A minibinder against a Phycicoccus CHAP domain

The surface that the binder covered on the CHAP domain-containing protein from Phycicoccus was built mostly of loops, in which acidic and aromatic side chains lay among asparagines and histidines. All structures and binding outcomes described here were computed, not measured.

Target sequence: MTHVQNARPDRRSILGLGLGAAATAVTLPMLTAEPALAVSAADPVNDYPYKNSAVDQVDRWNFYTRECTSFVAWRLNRRNGISFNNYWRGVHWGNASNWINAAQQAGLRVNRTPRVGAVGVPDGHGHVAWVNRVRADGRISFEEYNWSPAYAYNHRRTAPSGWRYIHFPG

Starting minibinder, 64 residues: MPYSDPLERLVDPSGRTIRIYADADNAYVVDRDTREELLRFPYRDLPRILRRLRRRGFTLKPPI

Backbone model:
Amino acid sequence: MTHVQNARPDRRSILGLGLGAAATAVTLPMLTAEPALAVSAADPVNDYPYKNSAVDQVDRWNFYTRECTSFVAWRLNRRNGISFNNYWRGVHWGNASNWINAAQQAGLRVNRTPRVGAVGVPDGHGHVAWVNRVRADGRISFEEYNWSPAYAYNHRRTAPSGWRYIHFPG
Amino acid sequence: MPYSDPLERLVDPSGRTIRIYADADNAYVVDRDTREELLRFPYRDLPRILRRLRRRGFTLKPPI
């Protein structure tokens, strides 16, 4: 309501109830506002703060450095804008193989529909990757760490069947 | 096959670190630093292999 119209009248309860009052203020620009969607596509880049650390150090989100979980924690903070860490929403996220269970305990939607900003979990592998683009042809682009090459950044485009997606706020 | 997040991280008294990975059919012992596959075996054998590793002085590295 705030940016829609700056209704200045002193009409209190009745104005607040009037649907038509919003119309003079708003012809409803707010009624035509696009719903907020997931994070927009973002350019792939190895901006990971721990890219030069030793393996098995502990990052600021309480994950092991240069692992897939640490990189995804970075993306969730940097791109989704949430204060994610290994204990987010009172859930211990732990190794990537636990993230579907953790997401369900945290009340997040898990499905097979990709969106930018979701975390992809491939069936049968303990791995997490961050979705940076969903292409019009249905292919998915991921940014990730420690898939291939070992302990390092990767950006891949793929149409692998057998992914689940964890949907985070932001 | 790429190895990302392990099922287990183990360390021996000298600090040698290995990781356990698995898929639907097999489990794997992998050197952390070189990524060399040291052993591959049917998943059902994992408890036996873990006991052998423990007898050799490997212990689980605690999760964080």

Each mutant was made from the best design so far, the incumbent, and compared with it. Replacements always refer to the binder, and were carried forward only when a mutant became the incumbent.

The first mutant was P2E/R32F. P2 had rested against target W147, while R32 had paired with target D56 and contacted V55 and Y151. Predicted binding was reduced. The complex could not be modelled reliably; losing the salt bridge may have mattered, but the two replacements were not tested separately.

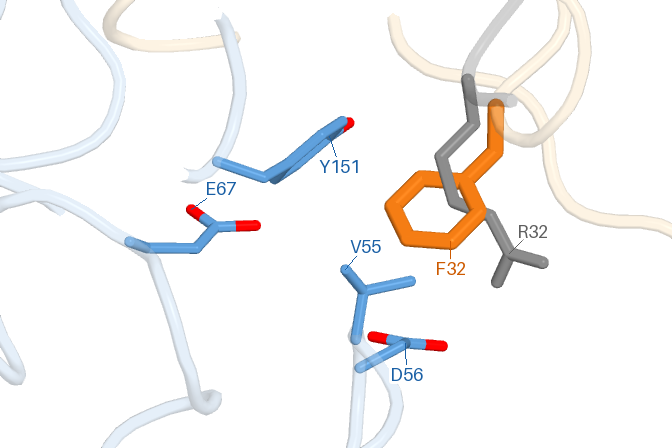
R32F near target V55, D56, E67 and Y151, with the old side chain gray, the new one orange and target residues blue. Each close-up shows one of several predicted models, with close polar atoms joined by dashes; the text goes by what most predictions agree on, which may be fewer bonds.

R35N shortened a loop arginine that hydrogen-bonded to target N146 and lay against A150. This mutant scored below the incumbent. Its placement was uncertain, though asparagine plausibly lacked the reach for those contacts.

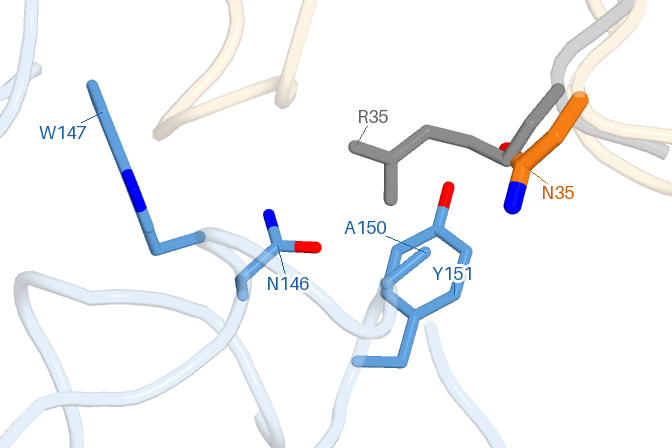
R35N with target N146, W147, A150 and Y151.

K61T replaced a lysine in the C-terminal loop that formed a salt bridge with target D56. Predicted binding was essentially unchanged, and the incumbent stayed. Threonine only grazed target Y64, while binder R19 gained a hydrogen bond to target Y151. The lysine's charge appeared dispensable.

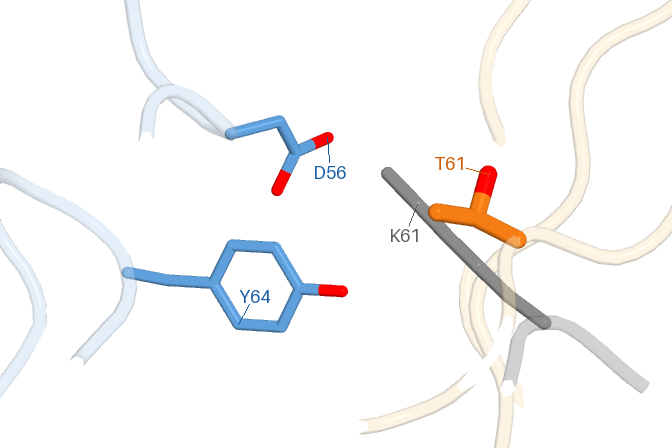
K61T with target D56 and Y64.

D5N altered an N-terminal loop aspartate that sat against target N95, A96 and G126 and hydrogen-bonded to the backbone of A96 and S97. The calculation strongly favored it, and it became the incumbent. Asparagine gave up the S97 bond but hydrogen-bonded to target E67 and touched C68, and the backbone of binder L7 gained a bond to target N95. An amide can donate hydrogen bonds where a carboxylate cannot, so the replacement probably turned repulsion from E67 into attraction.

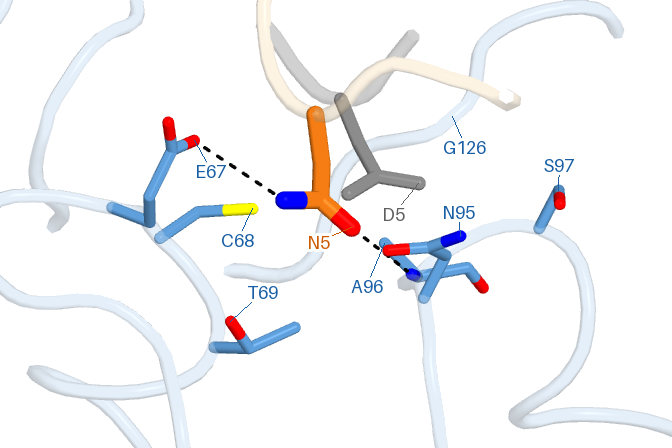
D5N among target E67, C68, N95, A96, S97 and G126.

Next came M1Q/N5D/I20L/P62Y. M1 had touched target H125, N5 had bonded to target E67, and the P62 backbone to target Y64; I20, in the second strand, had no lasting contact. The modelled interaction became much weaker. Positions 1 and 62 kept their contacts, but D5 again put a negative charge beside E67. That was the likeliest cause, given the preceding mutant, although the other replacements may have contributed.

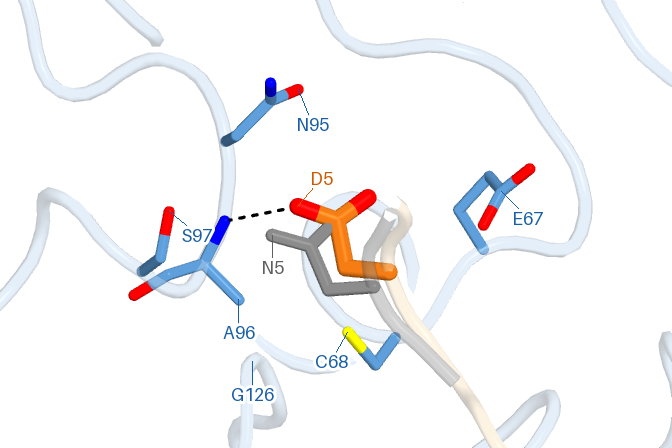
N5D near target E67, N95 and A96, with the old binder laid onto the new pose.

P63E/I64Y changed the C-terminus, where P63 had no regular partner and I64 lay against target V58, F63 and Y64. The pair scored above the incumbent and was kept. E63 hydrogen-bonded to target N95, and the new tyrosine settled against target V58, N62 and Y64. Either the added polar contact or the broad ring on this partly aromatic patch could have supplied the gain.

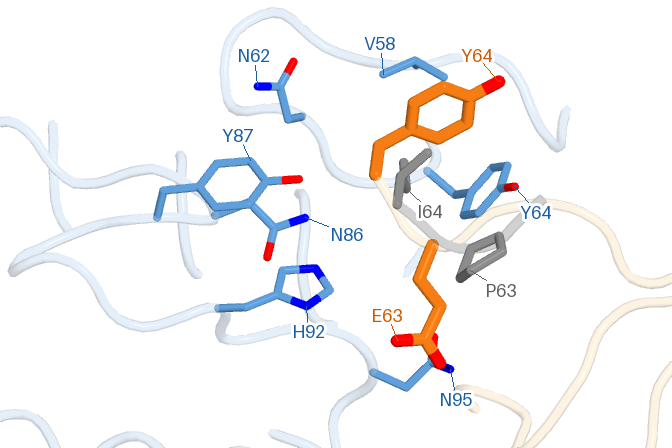
P63E/I64Y with target V58, N62, Y64, N86, Y87, H92 and N95.

T17R lengthened a second-strand residue that had only brushed target D56. Predicted binding was greatly reduced. Arginine likewise made only marginal contact, while binder R9 lost its salt bridge to D56 and binder M1 left target H125. The added charge seemingly disturbed existing contacts without securing one of its own.

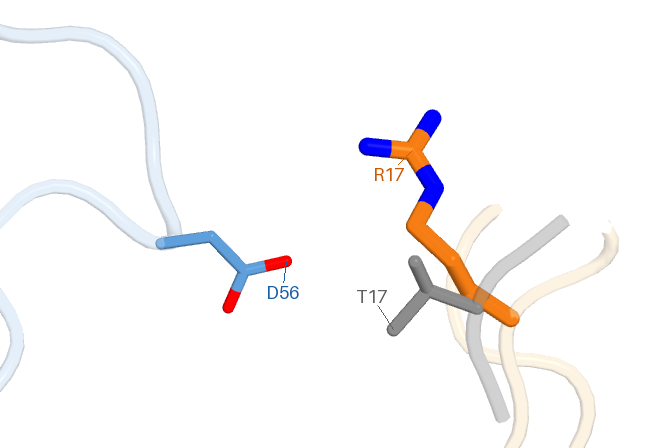
T17R beside target D56.

L7W replaced a first-strand leucine whose backbone bonded to target N95. It was strongly disfavored by the calculation. No dependable arrangement of the complex emerged; the bulky indole may have prevented the close approach that a backbone hydrogen bond requires.

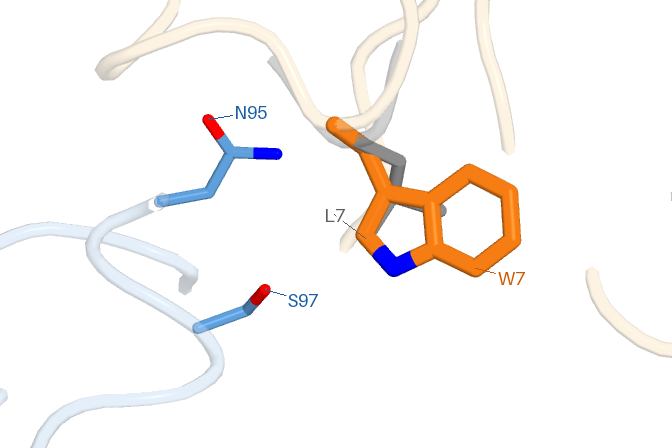
L7W with target N95 and S97.

K61L again removed the lysine that paired with target D56. Predicted binding improved, making this the incumbent. Leucine lightly touched target D56 and Y64, binder R19 bonded to target Y151, and binder E63 met target H92. Since threonine had also removed the charge, without benefit in an earlier incumbent, leucine's larger nonpolar surface may have made the difference.

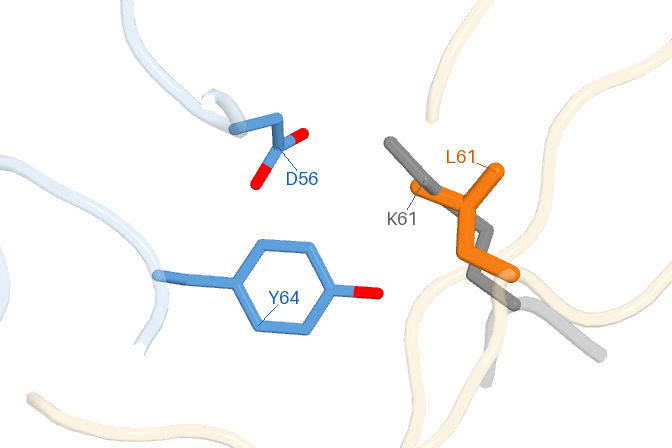
K61L with target D56 and Y64.

R19T shortened a second-strand arginine that bridged target D56 and E67 and both leaned on and bonded to Y151. The mutant scored far below the incumbent and could not be placed with confidence. Threonine, short and neutral, presumably could not engage both carboxylates as a guanidinium group had.

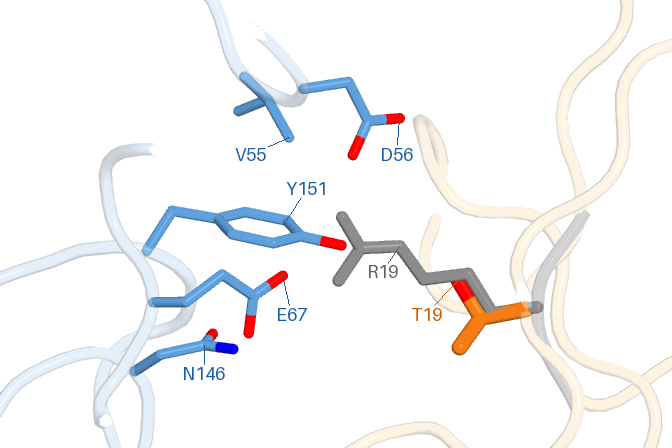
R19T near target D56, E67 and Y151, with the mutant laid onto the earlier design's pose.

P62F exchanged the loop proline whose backbone bonded to target Y64. The modelled interaction weakened sharply, leaving the binding geometry unresolved. A backbone contact alone did not explain this, but the proline ring may have held the tail in a suitable shape.

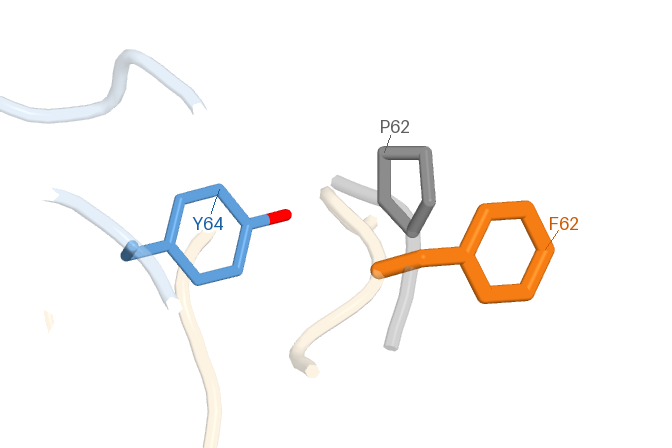
P62F beside target Y64, with the mutant laid onto the earlier design's pose.

R9Y/Y64W altered the first strand and the tail. R9 had paired with target D56 and E67 and contacted target Y64 and N95, while binder Y64 had covered the patch around target V58. Predicted binding fell greatly, and no reliable model resulted. Losing an arginine between two acids was a plausible cause, though it could not be separated from the added bulk of tryptophan.

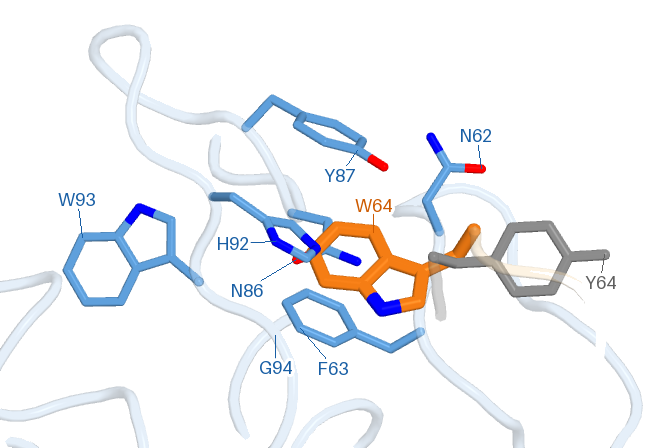
Y64W near target N62, F63, N86, Y87 and H92, with the mutant laid onto the earlier design's pose.

S4A/E63M removed two polar loop side chains. S4 had hydrogen-bonded to target H127 and N146, and E63 had rested on target H92. The calculation heavily disfavored the pair. The new contacts were uncertain; alanine lacks serine's hydrogen-bonding hydroxyl, but either replacement could have been responsible.

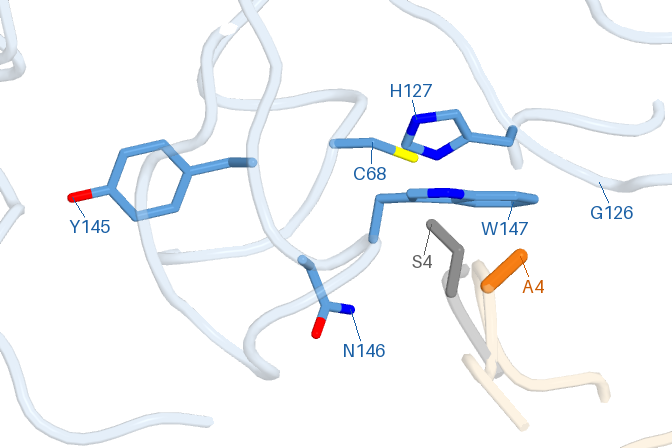
S4A among target C68, H127, Y145, N146 and W147.

E8Y/T17R/A24D/Y43R revisited T17, at the edge of target D56, along with strand, loop and helix positions that had no persistent target contact. This mutant scored above the incumbent and succeeded it. R17 now formed a salt bridge with D56, binder L61 settled against the same residue, and binder R35 gained a bond to the target N146 backbone. The other three new residues still had no steady partner. Because T17R alone had scored far lower, its effect apparently depended on context, perhaps on these companions or on the intervening K61L, which had removed a competing positive charge.

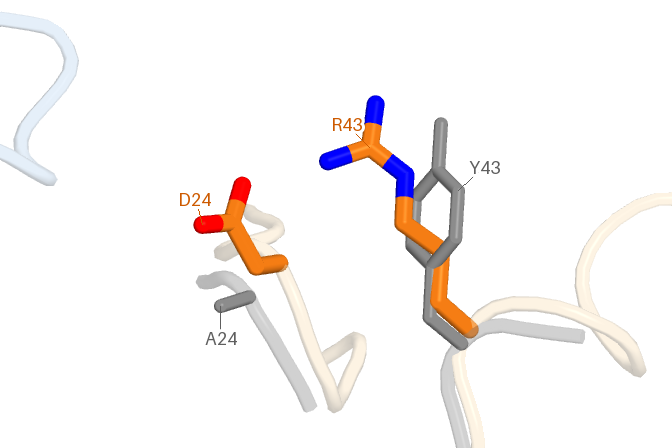
Y43R and A24D, with no target residue close enough to be drawn.

In L7F/R19M/P62I/Y64T, the old L7 and P62 had made backbone bonds to target N95 and Y64 respectively, R19 had bridged target D56 and E67, and binder Y64 had lain by target V58. Predicted binding was much reduced. I62 and T64 largely preserved the tail's contacts and F7 skimmed target N95, but M19 had no stable partner, and binder R9 and R17 both lost their bridges to D56. Disruption of this charged network probably contributed.

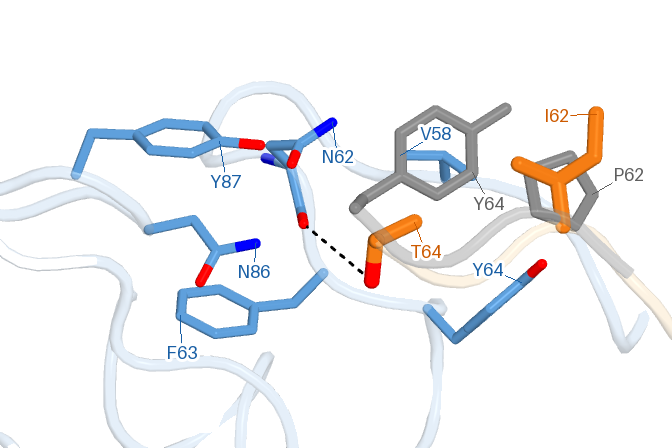
P62I/Y64T with target V58, N62, Y64, N86 and Y87.

M1Q/L7M/Y28W/Y64I changed M1, which touched target H125; L7, bonded to target N95; Y28, a third-strand residue without steady contact; and binder Y64, whose backbone bonded to target N86 and H92. It scored far below the incumbent. Q1 bonded to the target W147 backbone, M7 scarcely reached N95, and I64 stayed by target V58 without the backbone bonds. Binder R9 also lost its bridge to target D56, so several losses may have added up.

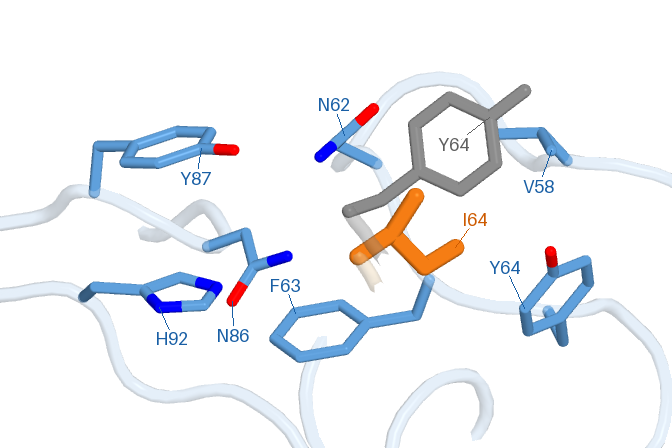
Y64I with target V58, F63, Y64, N86 and H92.

The best design overall was therefore D5N/E8Y/T17R/A24D/Y43R/K61L/P63E/I64Y. It scored far above the starting design, and its interface was predicted with confidence.

Final sequence: MPYSNPLYRLVDPSGRRIRIYADDDNAYVVDRDTREELLRFPRRDLPRILRRLRRRGFTLLPEY

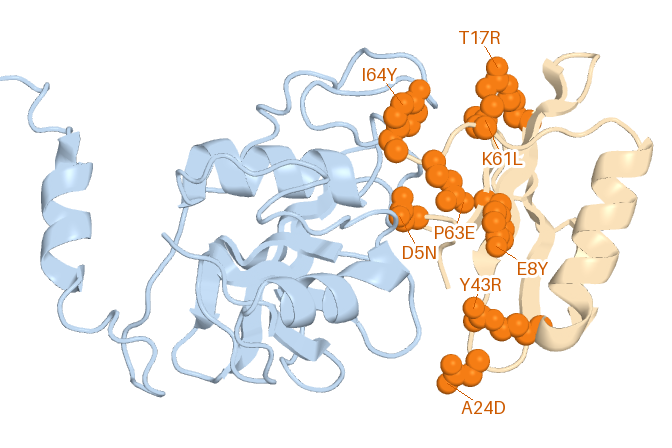
The whole final complex, with the target pale blue, the binder pale orange and side chains that differ from the start as orange spheres.

The predictions favored a binder that complemented the target's acidic pair, D56 and E67. Binder R9 and R19 bridged both acids, R32 joined them at D56, and R35 reached the target's N146 loop. At binder position 5, beside E67, a neutral amide was much preferred to a carboxylate. More positive charge was not automatically useful: R17 was accepted only in an altered context, and leucine outscored lysine at position 61.

Around this center, the favored binder kept a small hydroxyl at position 4, leucine at 7 and proline at 62, and ended in glutamate and tyrosine, which were favored as a pair. The calculations argued against an acid at 5, bulky aromatics at 7 or 62, and short neutral side chains at 19 or 35. The case for keeping S4, R9 and R32 was less direct, resting on their modelled contacts and on mutants with more than one replacement.